Designing a minibinder against a 2'-5' RNA ligase

The target was a 2'-5' RNA ligase from Xanthomonadaceae.

Target sequence: MSDFIAWLPDADTLDALEALCAALPGAFPAMPPLQVRRRAQLHMTLRYLAEGLPEDPARLYAALAAVAARTPRQALQLERVEIWPAAAVIVARPAPSPALDTLFADLEAVAVACGHAPEPRQPMPHVTLAYFPRGQHAQGLPEAPVVLPLPIDACLGSLSIARTAPGSYDNLHWWPLAEPPCPYSGPEA

Starting binder sequence: NRVLTPTELKIKSAISQAKKIKDPAEKRKAADAIFKEMRREGLINVDLHDVDDADYLLDILENILN

A model of the two together, with the target as the first chain:
Amino acid sequence: MSDFIAWLPDADTLDALEALCAALPGAFPAMPPLQVRRRAQLHMTLRYLAEGLPEDPARLYAALAAVAARTPRQALQLERVEIWPAAAVIVARPAPSPALDTLFADLEAVAVACGHAPEPRQPMPHVTLAYFPRGQHAQGLPEAPVVLPLPIDACLGSLSIARTAPGSYDNLHWWPLAEPPCPYSGPEA
Amino acid sequence: NRVLTPTELKIKSAISQAKKIKDPAEKRKAADAIFKEMRREGLINVDLHDVDDADYLLDILENILN
Repeated sequence: MSDFIAWLPDADTLDALEALCAALPGAFPAMPPLQVRRRAQLHMTLRYLAEGLPEDPARLYAALAAVAARTPRQALQLERVEIWPAAAVIVARPAPSPALDTLFADLEAVAVACGHAPEPRQPMPHVTLAYFPRGQHAQGLPEAPVVLPLPIDACLGSLSIARTAPGSYDNLHWWPLAEPPCPYSGPEA
Repeated sequence: NRVLTPTELKIKSAISQAKKIKDPAEKRKAADAIFKEMRREGLINVDLHDVDDADYLLDILENILN
């Protein structure tokens, strides 16, 4: 059982991610059968909470509410797929974004202030799409994969605290991010 | 077959012992503890929260060490 701060995608983004997952076997035809993630499993972890939630999470929740209130909702473009061989995983990666980097740094600071050990590595934002079966290796991965349904243009519009459950996550609490305060960018639709 | 640090050798032993646990709830608890330790040691930068099967999680963790 694990607790983490996450982005849980909206229904339209989940539809696009499912289409991306469905395209993976055709993109890697020499690969053994992939363990494609189900809709309920698709997310991006923003900060792992190794120490779990405290019995009284009020301080953490207040700090997350404060981050959410000052963080404008932002575009999140999933632009590419990567294979990470050590974990035997295929992931979607977002386009580089200073706003996303700031959010990861803010959530790191909140977690440390609330008693979590600092993360020893820089974050590598991703959405896990599929796992390889253990003991199976693709015969030579194609250098240029078949066309995939990318990019996926999404909105990072909320933060959640999630807890692992069988085949899904319990969304224990969530906060909407702030509306952008910009009269010259035009109104949100 | 790289040379493992003393910490990595302890983790590899813990994975081997966790695979022998018969009670599914206790096996999952042990697998989660090993994952948390590997994360703290900087051995993992991937999200593995969505791996439901404890045996599969242990296999991935072992593969990361190898």

All structures and binding effects described here were computed, not measured.

The first variant of the binder, F35Y+I44V+L48I, left predicted binding essentially unchanged. Binder Y35 rested against target Y48 as the phenylalanine had, V44 still only grazed target R121, and I48 kept the leucine's contact with target Y131. These conservative mutations probably preserved enough shape and hydrophobicity to be tolerated, although some nearby loop contacts slipped. The starting design remained the incumbent, the best so far and the parent of the next variant.

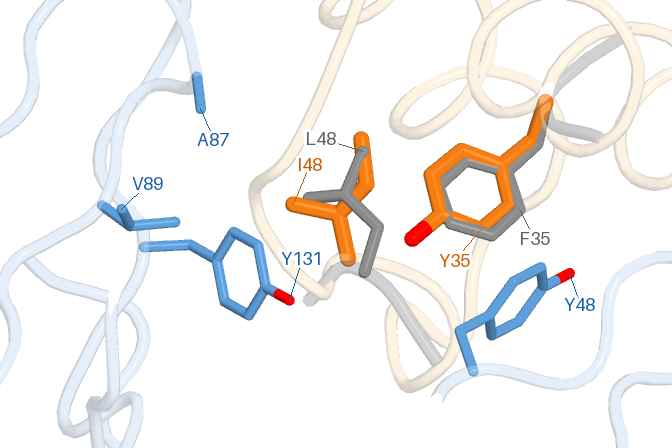
L48I and F35Y near target Y48 and Y131, with old side chains in gray, new ones in orange and target residues in blue. Only one of the repeated predictions is pictured each time, with dashes for its possible hydrogen bonds; the discussion ignores those that don't recur across predictions.

With G42Y+H49I+D52H+I60M, predicted affinity fell sharply. In the incumbent's loop, the G42 backbone hydrogen-bonded to target R121, H49 nestled among target F4, Y48, T164 and Y169, and D52 paired with target R38. Losing a flexible glycine, a ring and a negative charge together may have unsettled this loop, but the variant could not be placed reliably on the target.

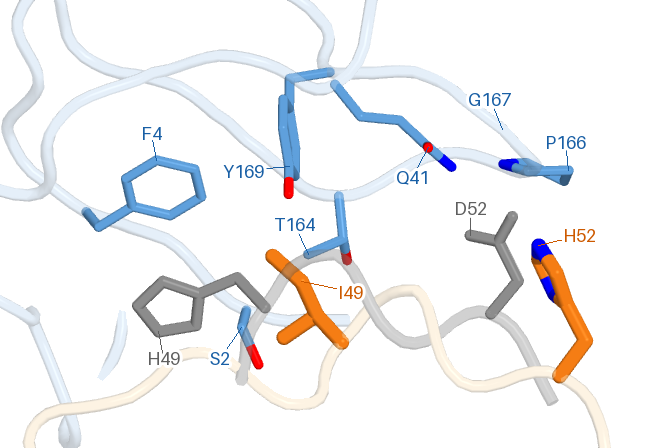
H49I and D52H, with target F4, Q41, T164 and Y169.

R39K+H49E+I60A ranked worse than the incumbent. In the binder's second helix, K39 still touched target Y48 but lacked the arginine's salt bridge to target E119. Binder E49 gained a hydrogen bond to target T45 while losing target Y48 and Y169. In the third helix, A60 was apparently too short to replace the isoleucine's packing against target A87 and Y131. Any of these losses could have mattered.

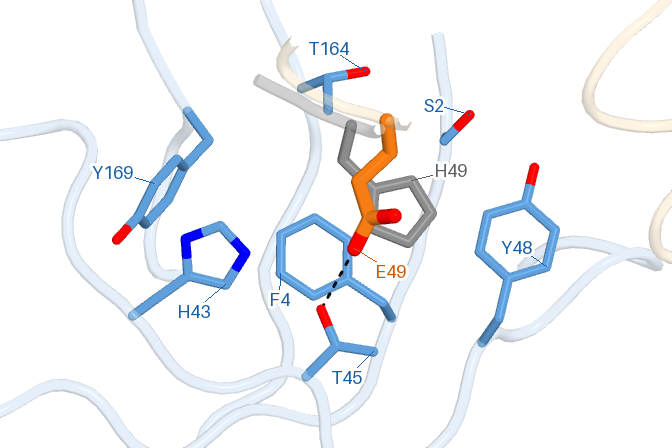
H49E among target F4, T45, Y48, T164 and Y169.

Predicted binding was greatly reduced by R40K+H49P+Y56D, and no dependable model of the complex emerged. Binder R40 had formed a salt bridge with target E51, while Y56, in the third helix, had lain against target Q35, Y131 and R134. Lysine retained the charge, so the loss of both aromatic rings and proline's constraint on the loop were the likelier causes.

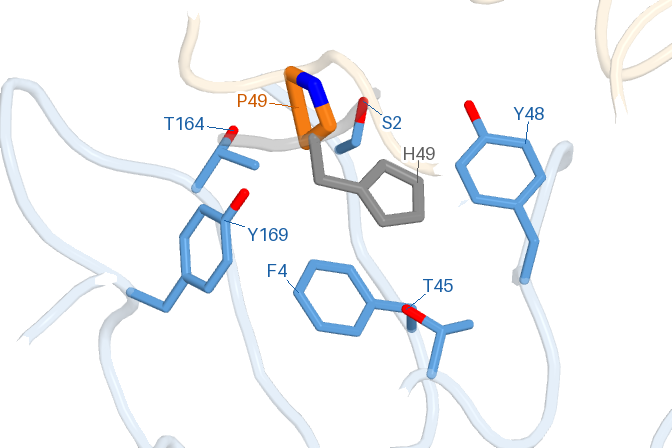
H49P beside target F4, Y48, T164 and Y169.

R39N+N45W+Y56L+I64F also ranked far worse. It removed the charge that paired with target E119 and the hydroxyl that could bond to the backbone of target F132. It also put large rings where binder N45 had met target M124 and binder I64 had met target A86 and A87. Crowding was plausible, though the modelled placement was too uncertain to confirm it.

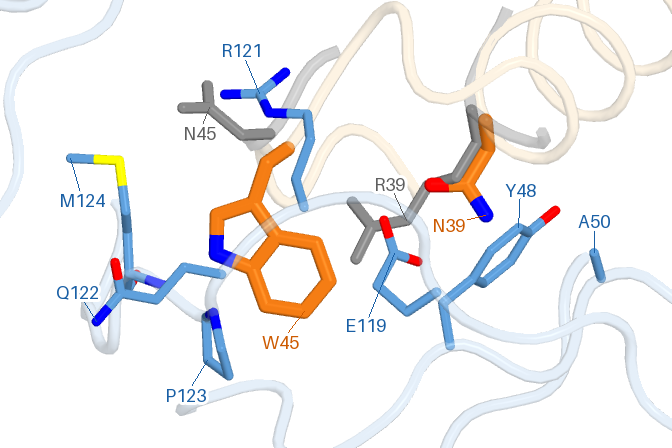
N45W and R39N, with target Y48, E119, R121 and M124.

Predicted affinity rose with E41H+H49F+V51A+Y56H, which became the incumbent. Binder F49 sat against target S2, F4, T164 and Y169, a partly aromatic site that should suit a nonpolar ring. Binder H56 kept the tyrosine's contacts with target Y131, F132 and R134, and now hydrogen-bonded to target Q35. The smaller A51 still reached target Y131, and H41, like the glutamate, only brushed target P120. Binder D52 also gained a salt bridge to target R37. No single mutation could be credited.

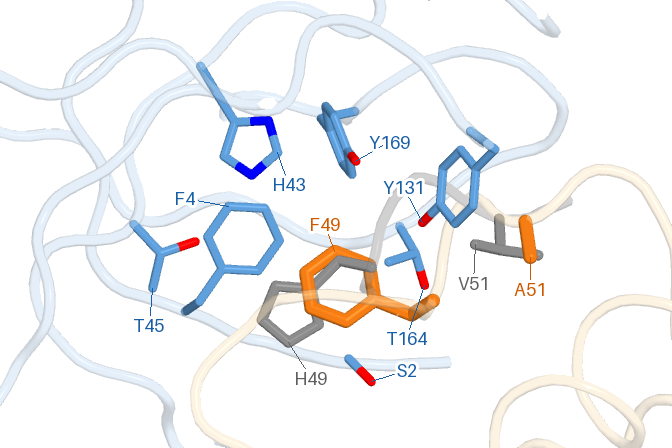
H49F and V51A, with target S2, F4, Y131, T164 and Y169.

Against this new incumbent, N45E+F49H+A51V+H56D decreased predicted affinity. Binder D56 held no lasting contact, giving up the histidine's packing and its hydrogen bonds to target Q35 and F132. The restored H49 and V51 still occupied their sites, and E45 formed a salt bridge with target R121, although the asparagine's bond to the target Q122 backbone disappeared. The contacts suggested that binder position 56 needed a ring's reach and flat surface.

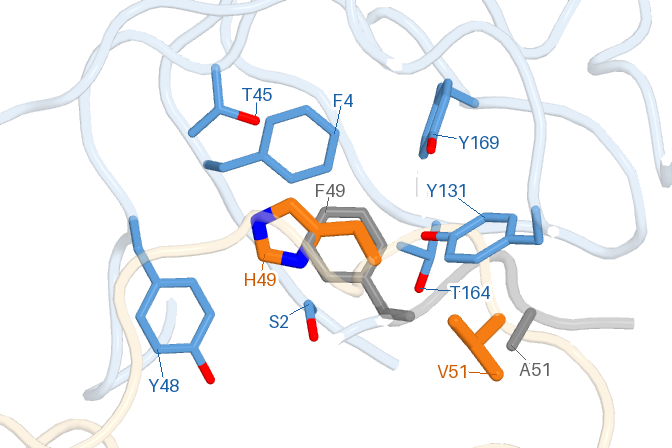
F49H and A51V near target F4, Y48, Y131 and Y169.

D32S+R40D+D55P caused a large fall in predicted affinity, leaving the binding geometry unresolved. Binder D32 had scarcely reached target M1, but R40 had paired with target E51, which an aspartate would be expected to repel. Binder D55 had leaned on target R134, and proline there may have distorted the third helix, since it cannot donate a backbone hydrogen bond.

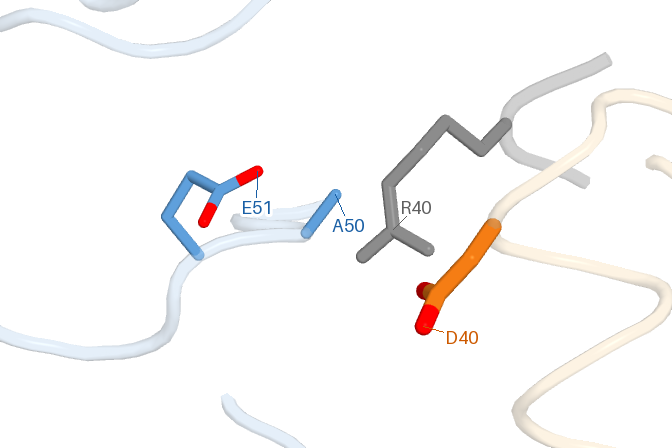
R40D beside target A50 and E51.

Predicted binding was about the same with T7V+F49H+A51N, so the incumbent stayed. Binder position 7, in the first helix, had no regular partner before or after. H49 touched target S2, F4, Y48 and T164, and N51 retained the contact with target Y131. Salt bridges to target R37 vanished while packing appeared elsewhere, perhaps in compensation. Histidine thus remained workable at binder position 49 in this combination.

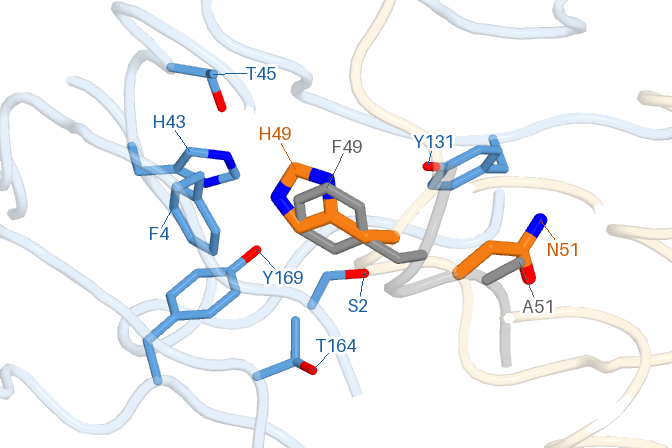
F49H and A51N, with target S2, F4, Y131 and T164.

L4P+F35Y+D59E improved predicted binding and was carried forward as the incumbent. In the binder's third helix, E59 kept the salt bridge to target R134 and added a hydrogen bond to the backbone of target G135, plausibly because glutamate reaches one carbon farther. Nearby, binder D55 gained its own salt bridge to target R134. Y35 settled against target Y48, which the phenylalanine had by then only skimmed, while position 4 stayed off the interface. F35Y had appeared earlier in a neutral combination, so D59E was an attractive but unproven explanation.

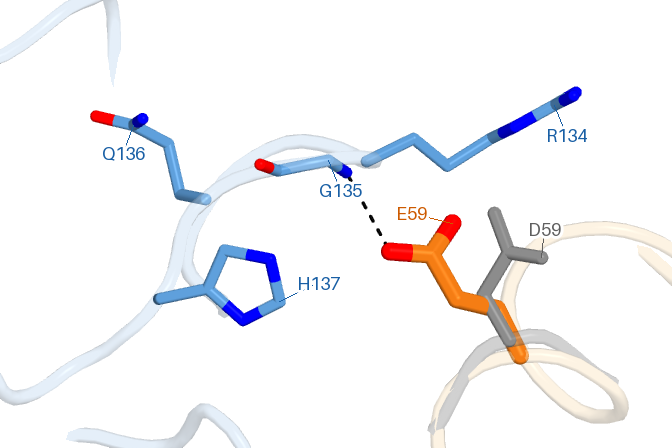
D59E alongside target R134, G135, Q136 and H137.

K12L+K29A+D50P+A51L ranked far worse than that design. Binder positions 12 and 29 had no persistent target contacts in either form, which pointed toward the loop. There, D50 had held target R37 through a salt bridge and a backbone hydrogen bond, and had also bonded to target Y131. Proline merely touched target Y169. Binder L51 still met target Y131 but lost the alanine's backbone hydrogen bond, and the salt bridges from binder D52 and D55 disappeared too. Nonpolar contact apparently could not replace this polar network.

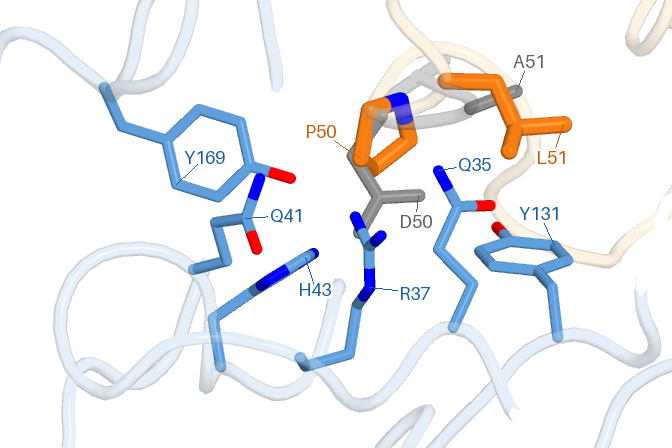
D50P and A51L near target R37, Y131 and Y169.

Predicted affinity decreased with R39F+R40Y+D52F. Binder F39 lay against target Y48, A50 and E119, and Y40 against target A50, E51 and A117, with a hydrogen bond to that E51. However, the salt bridges from binder R39 to target E119 and from binder D52 to target R37 were gone, and F52 hardly engaged the target. These charged patches seemed to prefer complementary charges over broader aromatic contact.

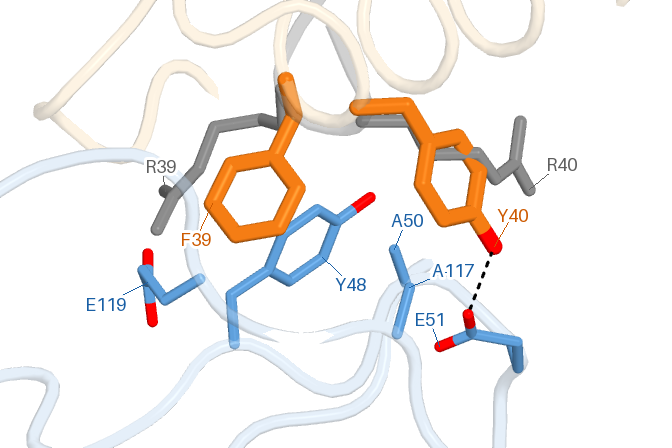
R40Y and R39F, with target Y48, A50, E51, A117 and E119.

Y35F+F49H+A51V+E59D, which restored four starting residues, reduced predicted binding greatly. Binder D59 kept its salt bridge but no longer reached target G135, V51 lacked the backbone hydrogen bond to target Y131, and H49 lost touch with target H43. F35 still met target Y48, while binder D52 lost its pairing with target R37. Small losses may have added up, but the contacts did not fully explain so large a drop.

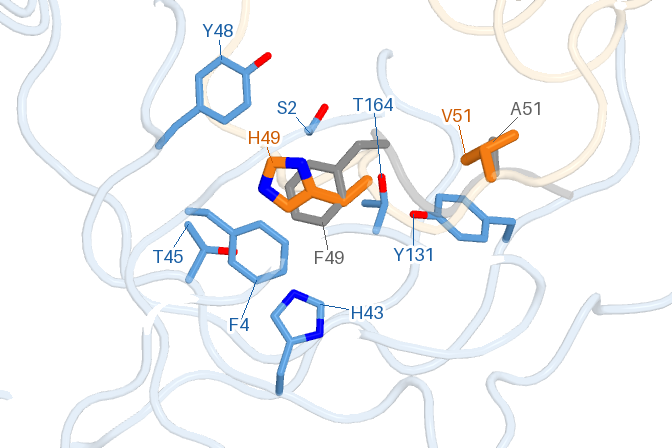
F49H and A51V among target F4, H43, Y48 and Y131.

With Y35R+L48F+D50L, predicted affinity fell steeply, and the variant had no trustworthy placement. Leucine could not reproduce the side-chain bonds from binder D50 to target R37 and Y131. Replacing the ring beside target Y48 with a charged chain, or enlarging binder L48 beside target Y131, may also have contributed.

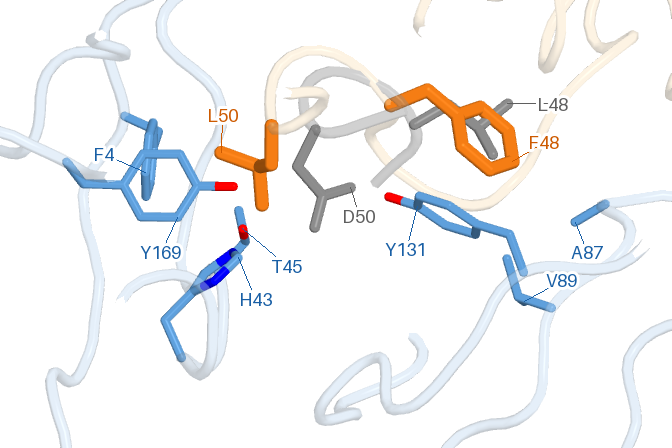
D50L and L48F, with target A87, V89, Y131 and Y169.

R40P+D47R+L48S ranked far worse as well. In the incumbent's loop, D47 hydrogen-bonded to target H43 and T45, a site probably ill suited to a long, positive arginine. Serine offered less surface to target Y131 than leucine, and proline risked bending the second helix where binder R40 had bonded to the target A50 backbone. The new complex was too uncertain to separate these possibilities.

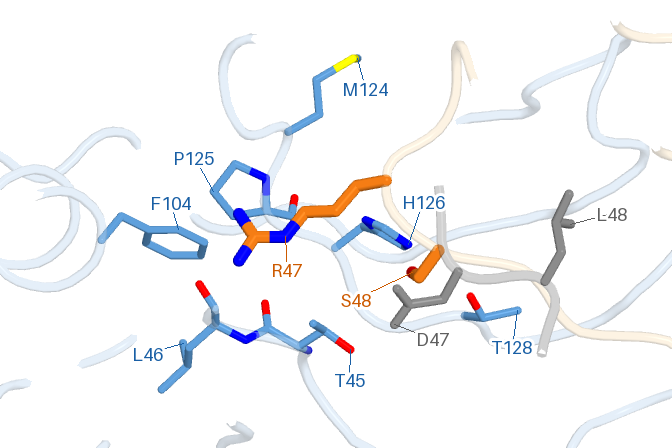
D47R and L48S, laid onto the incumbent's pose, near target T45, M124, H126 and T128.

The best design overall carried L4P+F35Y+E41H+H49F+V51A+Y56H+D59E. It ranked far better than the starting binder, and its interface was predicted with confidence.

Final binder sequence: NRVPTPTELKIKSAISQAKKIKDPAEKRKAADAIYKEMRRHGLINVDLFDADDADHLLEILENILN

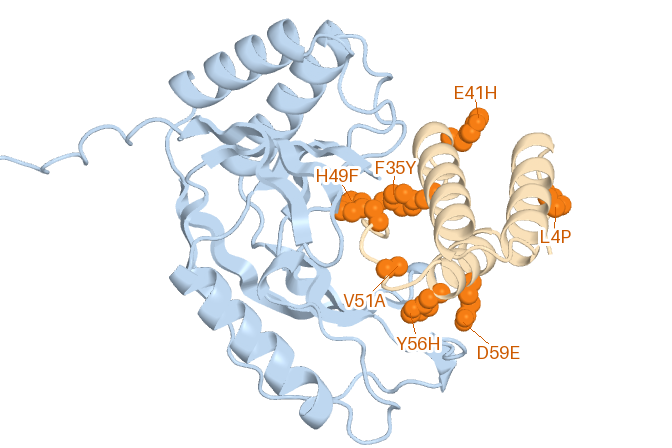
The final complex, with the target in pale blue, the binder in pale orange and side chains that differ from the start as orange spheres.

Because mutations always came in groups, the preferences at individual positions remained inferences. In the binder's central loop, the predictions favored aspartates: D47 for target H43 and T45, D50 for target R37 and Y131, and D52 for target R37. Between them, they favored an aliphatic residue at 48 and a small one at 51, both against target Y131, and a ring at 49 facing target F4 and Y169. Phenylalanine filled that role in the best design, with histidine sometimes tolerated.

On the binder's second helix, the predictions favored an aromatic residue at 35 against target Y48, and arginines at 39 and 40 near target E119 and E51. On the third, they favored a hydrogen-bonding ring at 56, a glutamate at 59 reaching target R134 and G135, and isoleucine at 60 against target A87 and Y131. The combinations to avoid were those that stripped the loop of its acids, removed the ring at 49 or 56, reversed the charge at 40 or 47, or put proline at binder positions 40, 49, 50 or 55.